# Reading a minibinder's interface with a Cytophagia DUF6265 protein, edit by edit

The target is a DUF6265 domain-containing protein from Cytophagia.

Target sequence: MKRNILLLSILCTIGLASATQPKGNKTQSINDIAWIVGQWQRTNVRPGTTAYEFWEKSSEKLLSGIGFSMKGADTTFIEKLKIELKDGTLYYVADVRENAEPVYFKLTEITDHGFVSENPEHDFPKMISYELKDAVMTAVISDGGEKKMGFVFKRKD

Starting binder sequence: QIAFVPEGALAKMKELVEFFQKHDSFFPLFVNWLKEFLQKLEAEGNPEYEDLREYIRRVIEKAAQ

Computed backbone of the complex, before any changes:
Amino acid sequence: MKRNILLLSILCTIGLASATQPKGNKTQSINDIAWIVGQWQRTNVRPGTTAYEFWEKSSEKLLSGIGFSMKGADTTFIEKLKIELKDGTLYYVADVRENAEPVYFKLTEITDHGFVSENPEHDFPKMISYELKDAVMTAVISDGGEKKMGFVFKRKD
Amino acid sequence: QIAFVPEGALAKMKELVEFFQKHDSFFPLFVNWLKEFLQKLEAEGNPEYEDLREYIRRVIEKAAQ
Repeated sequence: MKRNILLLSILCTIGLASATQPKGNKTQSINDIAWIVGQWQRTNVRPGTTAYEFWEKSSEKLLSGIGFSMKGADTTFIEKLKIELKDGTLYYVADVRENAEPVYFKLTEITDHGFVSENPEHDFPKMISYELKDAVMTAVISDGGEKKMGFVFKRKD
Repeated sequence: QIAFVPEGALAKMKELVEFFQKHDSFFPLFVNWLKEFLQKLEAEGNPEYEDLREYIRRVIEKAAQ
């Protein structure tokens, strides 16, 4: 009656030969990444620039986010973001430009302190990860190899 | 003659405000951010940004109702 562990292992093997994260292979929940909710200010910026990310829980299936940058009085960048539950799977959704189609990155790993999302069909990035350590959030975009960019945030209380 | 940047800055700020107004949990956090931002704009006193300052004051005042 409680023999469900082998079925999960089989499903993981079929989906991804190298998949190891049990949470990434089970029912995913917005609440697993609820730590992201709030106001964040980027710390690794050039002088004269400020940058922010705001995240809210909009429903049990949706986290809504927005990133924006300022230089003086001017807003120099705005990006609308989502993490959404779609057919039992979480997706990080980026809308880098107003007239571009949104880009979907499947969450492939979720831990107590972060997540990894992937879209191997995208040119750049192919991976987006967020990690929380000691109240510092680090977002990294990469091609899965040597090409990486990091964005470091502190929570704004 | 020619007005610089204030029209572009105002339009972008309106875009941010409109986004945040559609998100109940966001908007109070963003209003606090606007208050701090407005303090800096008021301290600078740049005439080119008076329309931007006025718009932000109205947003903050309306949010306080």

Every structure and every change in binding described here is computed by a model that predicts and assesses each variant's interface, and none is measured.

## W33P

Putting proline in place of W33, in the binder's second helix, is expected to reduce affinity. The tryptophan hydrogen bonds to target Y52 and lies against target Y52, F68 and M70. Proline still meets Y52 and picks up target Q39, but gives up the hydrogen bond and no longer reaches F68 or M70. Elsewhere, a salt bridge from binder E36 to target K156 disappears, while another forms between binder K12 and target D74.

The likely cost is the broad indole surface and its hydrogen bond, though proline may also strain the helix. The starting binder remains the best design so far.

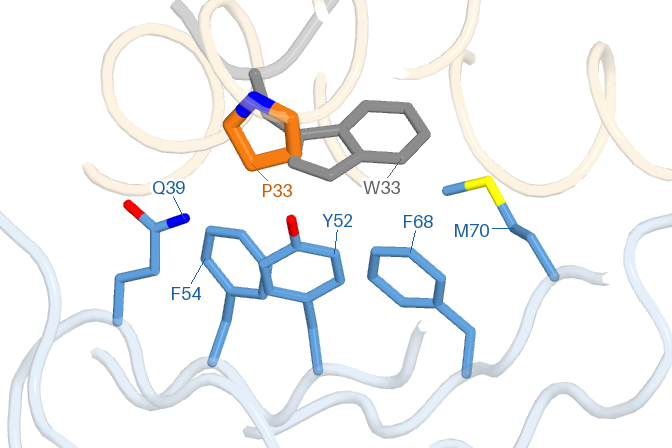
W33P beside target Q39, Y52, F68 and M70, with the old side chain in gray, the new one in orange and target residues in blue. In every panel, a dashed line is a polar contact in that particular model; a bond that most other predictions lack is treated as absent in the text.

## F26Y and L41K

This candidate combines F26Y and L41K in the binder's second helix, and the calculation strongly disfavors it. Before the edits, F26 rests against target F54, W55, E56 and S64, with a backbone hydrogen bond to E56, while L41 covers target A73. Afterward the model cannot place the binder reliably, so there are no new contacts to interpret.

Both edits add polarity to a nonpolar contact, a hydroxyl in one case and a full charge in the other. Either could be responsible, and neither is kept.

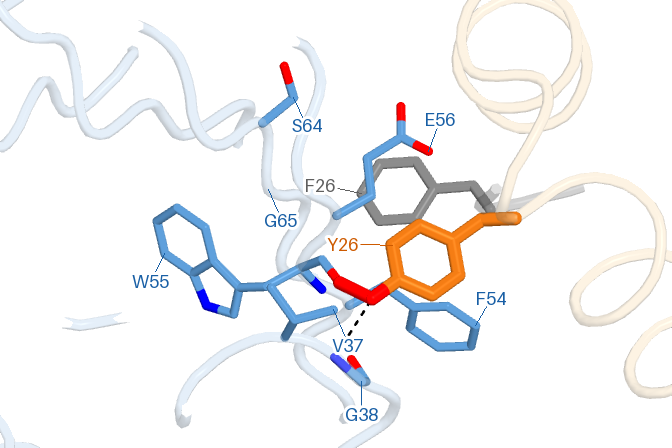
F26Y and the surrounding target residues, including F54, W55, E56 and S64.

## F19E

Predicted binding is stronger with F19E, in the binder's first helix. The phenylalanine touches target I66 and K80, and the glutamate keeps the same partners. Binder F26 also gains contact with target I66, although binder K22 now sits near target K80, a potentially repulsive pairing.

An acid plausibly suits the neighborhood of that target lysine, but no salt bridge appears, so the contacts explain the gain only in part. F19E is carried forward.

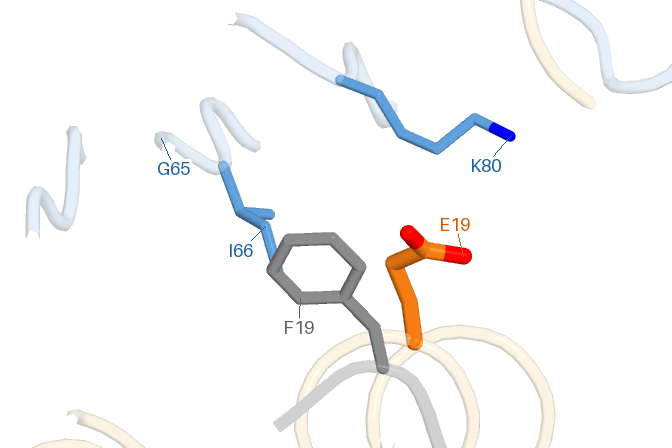
F19E next to target G65, I66 and K80.

## F4S and V5S

Together, F4S and V5S in the binder's N-terminal loop are predicted to be advantageous. Neither original side chain has a consistent partner on the target. In the new model, S4 hydrogen bonds to target D74 and S5 just grazes it, while binder K12 loses contact with target T75.

Trading unused hydrophobic groups for small polar ones makes sense beside an aspartate. The hydrogen bond is a tempting explanation, but the edits arrive together and the credit cannot be divided. Both join F19E in the best design so far.

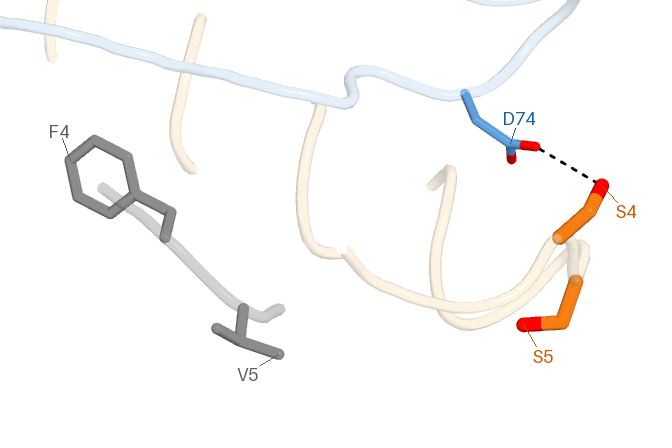
F4S and V5S near target D74, with the previous binder superimposed on the new pose.

## L16P

L16P, in the binder's first helix, is predicted to be very damaging. Leucine nestles against target F68 and I78, whereas proline holds no lasting contact. Farther along the binder, S25 and F26 lose their backbone hydrogen bonds to target E56. New contacts from binder E19 to target I78 and from binder L29 to target Q39 evidently do not compensate.

Proline removes a hydrophobic anchor and lacks the amide hydrogen a helix normally uses, which together may shift how the binder sits. L16 stays.

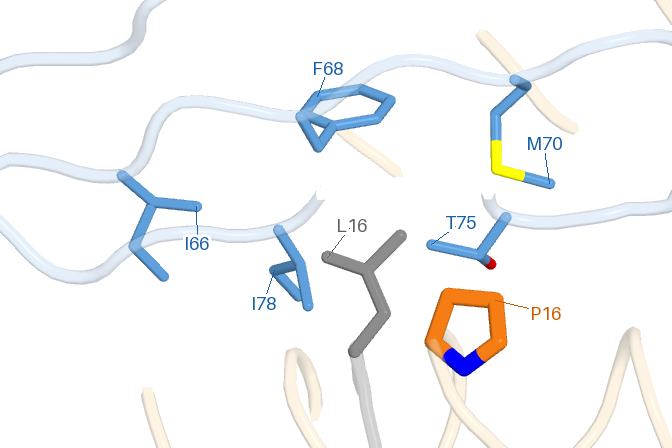
L16P among target I66, F68, M70, T75 and I78.

## F30Y

The binder's second helix is predicted to tolerate F30Y, with essentially no change in binding. Either ring lies against target F54 and F68, and the added hydroxyl finds no hydrogen bond on the target. The shared aromatic ring seems to do the work here. The best design so far keeps F30.

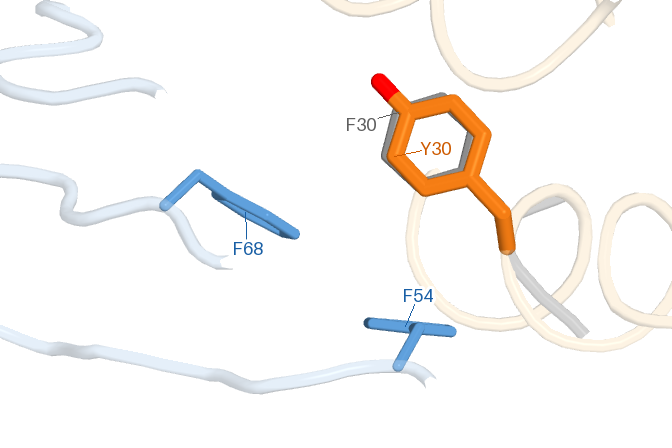
F30Y alongside target F54 and F68.

## F20W

With F20W in the binder's first helix, predicted binding is much weaker. F20 sits on a hydrophobic patch formed by target strand residues F54, I66 and F68. The tryptophan variant yields no trustworthy arrangement of the complex, so the cause cannot be read from its contacts. A reasonable guess is that this site fits a phenyl ring closely and cannot accept the larger indole. The edit is dropped.

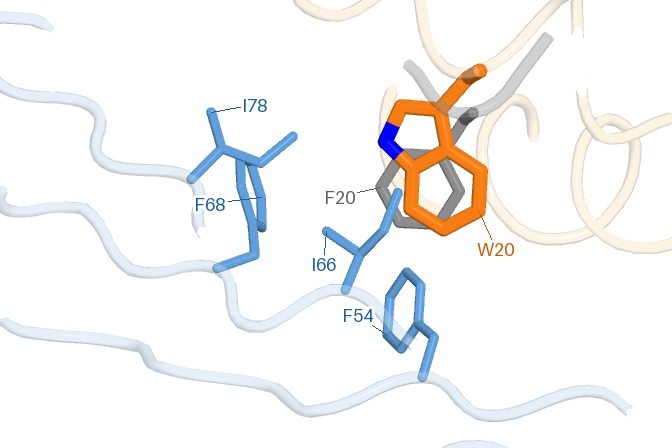
F20W with target F54, I66, F68 and I78.

## S5Y

The calculation disfavors S5Y in the binder's N-terminal loop. Serine only brushes target D74, while tyrosine makes fuller contact with it. Binder Y49 also gains a hydrogen bond to that aspartate, and binder E19 gains contact with target I66.

These additions do not explain the result, and they show that a busier interface need not be predicted to bind better. Perhaps a bulky ring is awkward beside a carboxylate that prefers to stay hydrated. S5 is retained.

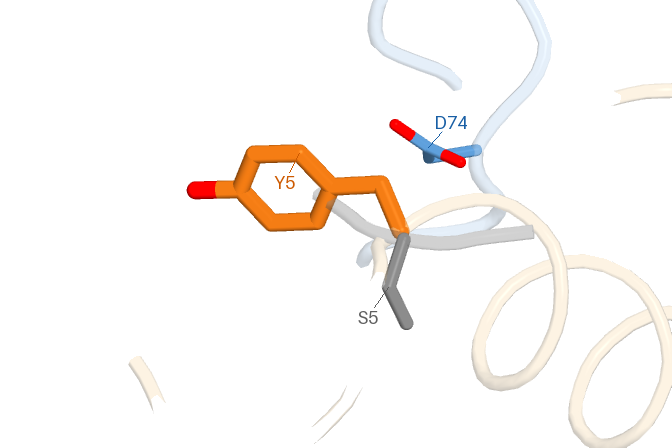
S5Y beside target D74.

## F20V and F37D

Pairing F20V in the binder's first helix with F37D in its second is expected to reduce affinity sharply. Valine keeps target I66 but cannot reach target F54 and F68 as F20 does. F37 covers target M70 and A73, whereas aspartate only skims M70. Binder S25 also stops resting on target E56, binder F26 loses its backbone hydrogen bond there, and binder L29 leaves target F54.

Both helices give up hydrophobic coverage, which probably accounts for the size of the drop, though each edit's share is unknown. Both phenylalanines stay.

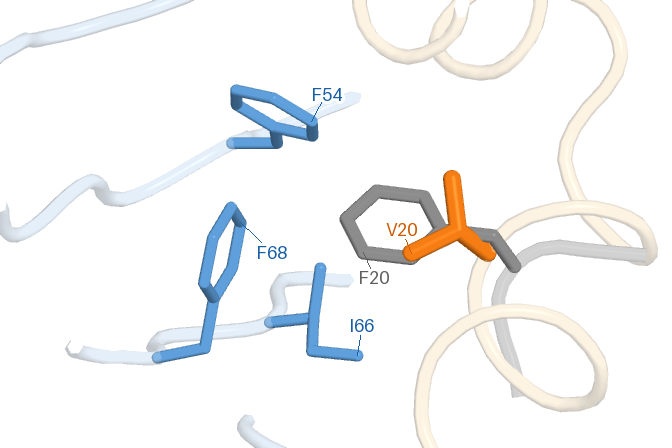
F20V facing target F54, I66 and F68.

## L16Y

Tyrosine at binder position 16, the edit L16Y, is predicted to be very harmful. It keeps leucine's contact with target I78 but exchanges target F68 for T76. Binder F20 takes over from binder E15 in touching I78, and binder L29 reaches target Q39. As with proline, the backbone hydrogen bonds from binder S25 and F26 to target E56 vanish.

Tyrosine can sit in a helix, so backbone disruption alone is unlikely to explain this position's sensitivity. Leucine's size and shape appear to matter for seating the whole binder, and it is kept.

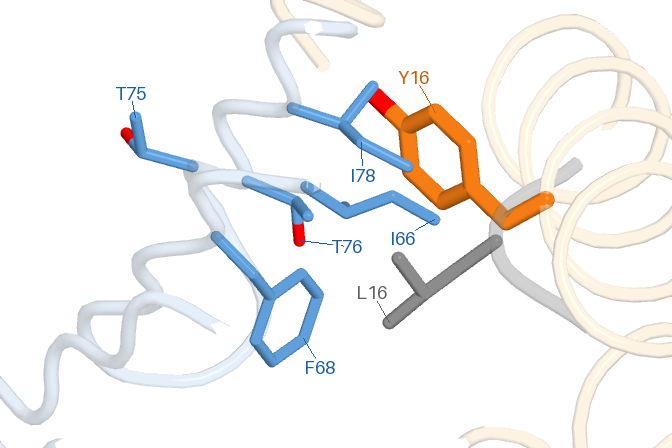
L16Y in the vicinity of target F68, T76 and I78.

## F26L

F26L, at the start of the binder's second helix, is expected to enhance affinity. Leucine preserves the phenylalanine's contacts with target F54, W55, E56 and I66, along with the backbone hydrogen bond to E56. In addition, binder H23 now touches target I66.

The site apparently needs no aromatic ring, and a smaller hydrophobic side chain may let the adjacent loop settle closer. That reading is compatible with the poor showing of F26Y, although L41K clouds that comparison. F26L becomes part of the best design so far.

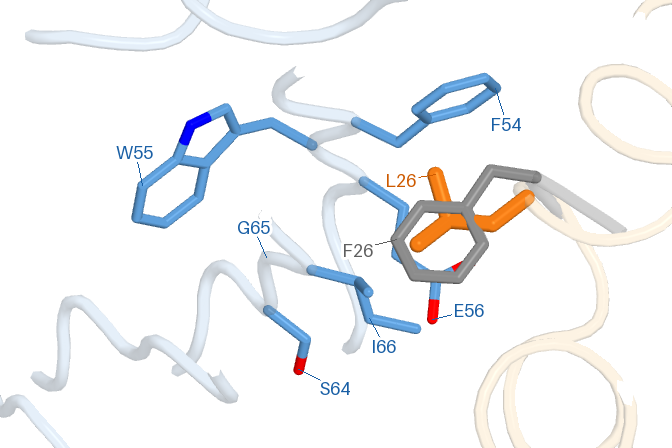
F26L against target F54, W55, E56 and I66.

## A9S and E19W

Predicted binding is about the same when A9S and E19W are made together in the binder's first helix. A9 touches target D74, and serine turns that contact into a hydrogen bond. E19 at this stage touches only target K80, while tryptophan spreads across target S64, G65, I66 and K80. Binder E15 gains a salt bridge to K80, binder K22 is no longer close to that lysine, and binder K12 meets target I78.

Against this, binder H23 loses its hydrogen bond to target E56 and its contact with I66. Gains and losses may simply cancel, and position 19 evidently need not be acidic in every context. Neither edit is adopted.

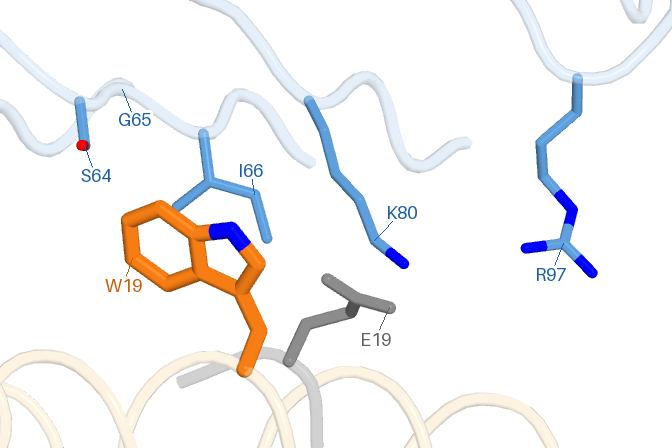
E19W near target S64, G65, I66, K80 and R97.

## F37V

Shortening binder F37 with the edit F37V is predicted to be harmful. The ring reaches from the second helix to target M70 and A73, but valine makes no stable contact, and binder F30 also loses touch with target F54.

Since valine is still nonpolar, reach seems to matter here as well as hydrophobicity. This also suggests that F37D contributes to the earlier paired loss. F37 remains.

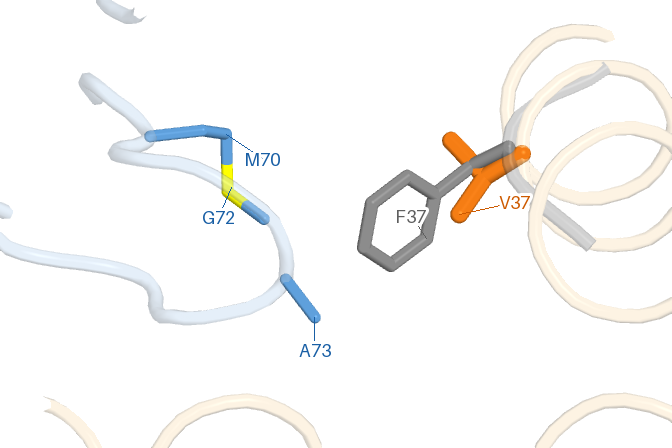
F37V by target M70, G72 and A73.

## D24A

D24A, in the loop between the binder's first and second helices, is predicted to be harmless but brings no gain. Aspartate and alanine each make only glancing contact with target E56. Removing an acid near another acid might sound useful, but this side chain is probably too peripheral to matter. The best design so far is unchanged.

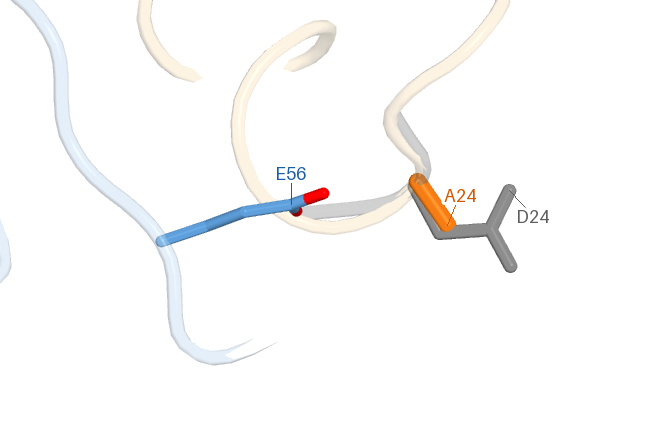
D24A next to target E56.

## E15R

The calculation is indifferent to E15R, a charge reversal in the binder's first helix. Both side chains lean on target I78, presumably through their methylene groups, which would explain why the charge at the tip matters little. Around target D74, binder K12 gains a salt bridge and binder A9 loses contact. E15 is kept.

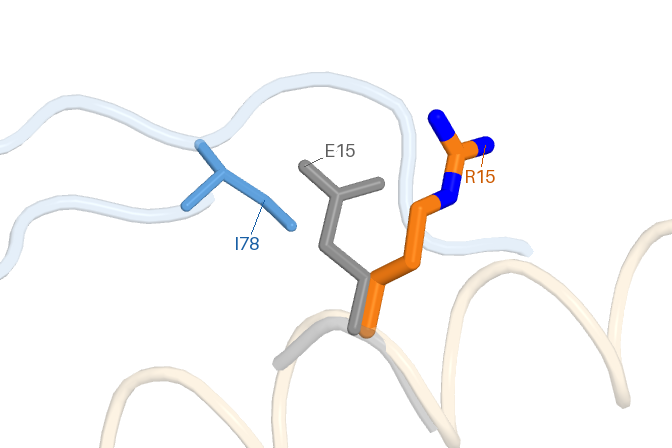
E15R alongside target I78.

## L16D

Predicted binding is far weaker with L16D in the binder's first helix. Where leucine lies against target F68 and I78, the aspartate variant has no dependable docking position at all. Burying a short, charged side chain on that nonpolar surface would be costly, and aspartate is also a poor helix former. Like proline and tyrosine, it points to a preference for a leucine-shaped hydrophobic group, and it is not retained.

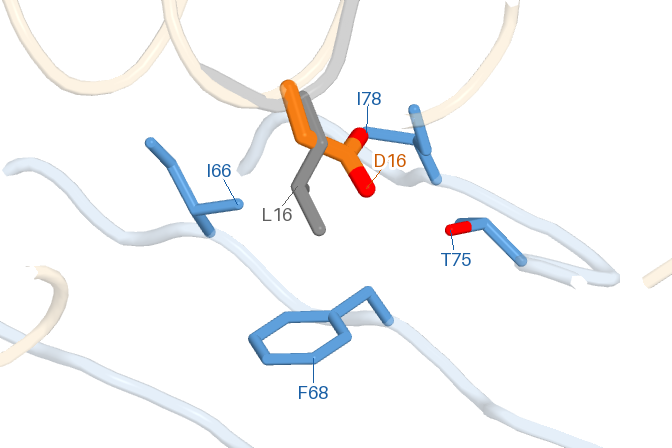
L16D near target I66, F68, T75 and I78, with the variant superimposed on the earlier design's pose.

## The best design and what the target wants

The best design overall carries F4S, V5S, F19E and F26L. Its predicted binding is far stronger than the starting binder's, and its interface is modelled with confidence.

Final binder sequence: QIASSPEGALAKMKELVEEFQKHDSLFPLFVNWLKEFLQKLEAEGNPEYEDLREYIRRVIEKAAQ

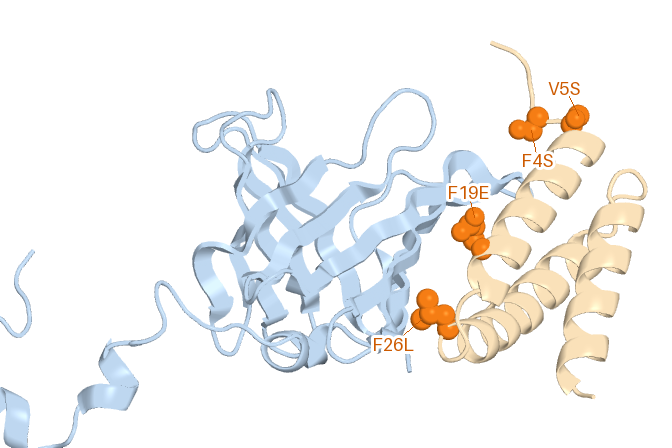
The whole final complex, with the target in pale blue, the binder in pale orange and the side chains changed by F4S, V5S, F19E and F26L as orange spheres.

The predictions favor well-fitted hydrophobic coverage of the target's strands, across Y52, F54, I66, F68, M70 and I78. On the binder, that means leucine at 16, phenylalanine at 20, phenylalanine or tyrosine at 30, a hydrogen-bonding tryptophan at 33 and a long-reaching nonpolar group such as phenylalanine at 37. Leucine is preferred to phenylalanine at binder position 26, where H23 and the backbone at 25 and 26 hydrogen bond to target E56.

At the edges, the predictions favor the serine pair at binder positions 4 and 5 near target D74, and glutamate over phenylalanine at binder position 19 near target K80. Binder positions 15 and 24 accept the changes of charge tried there.

The calculations argue against proline in the binder's contact helices, added charge on the hydrophobic face, larger rings at 16 or 20, shortened side chains at the phenylalanine anchors, and a bulky residue at 5.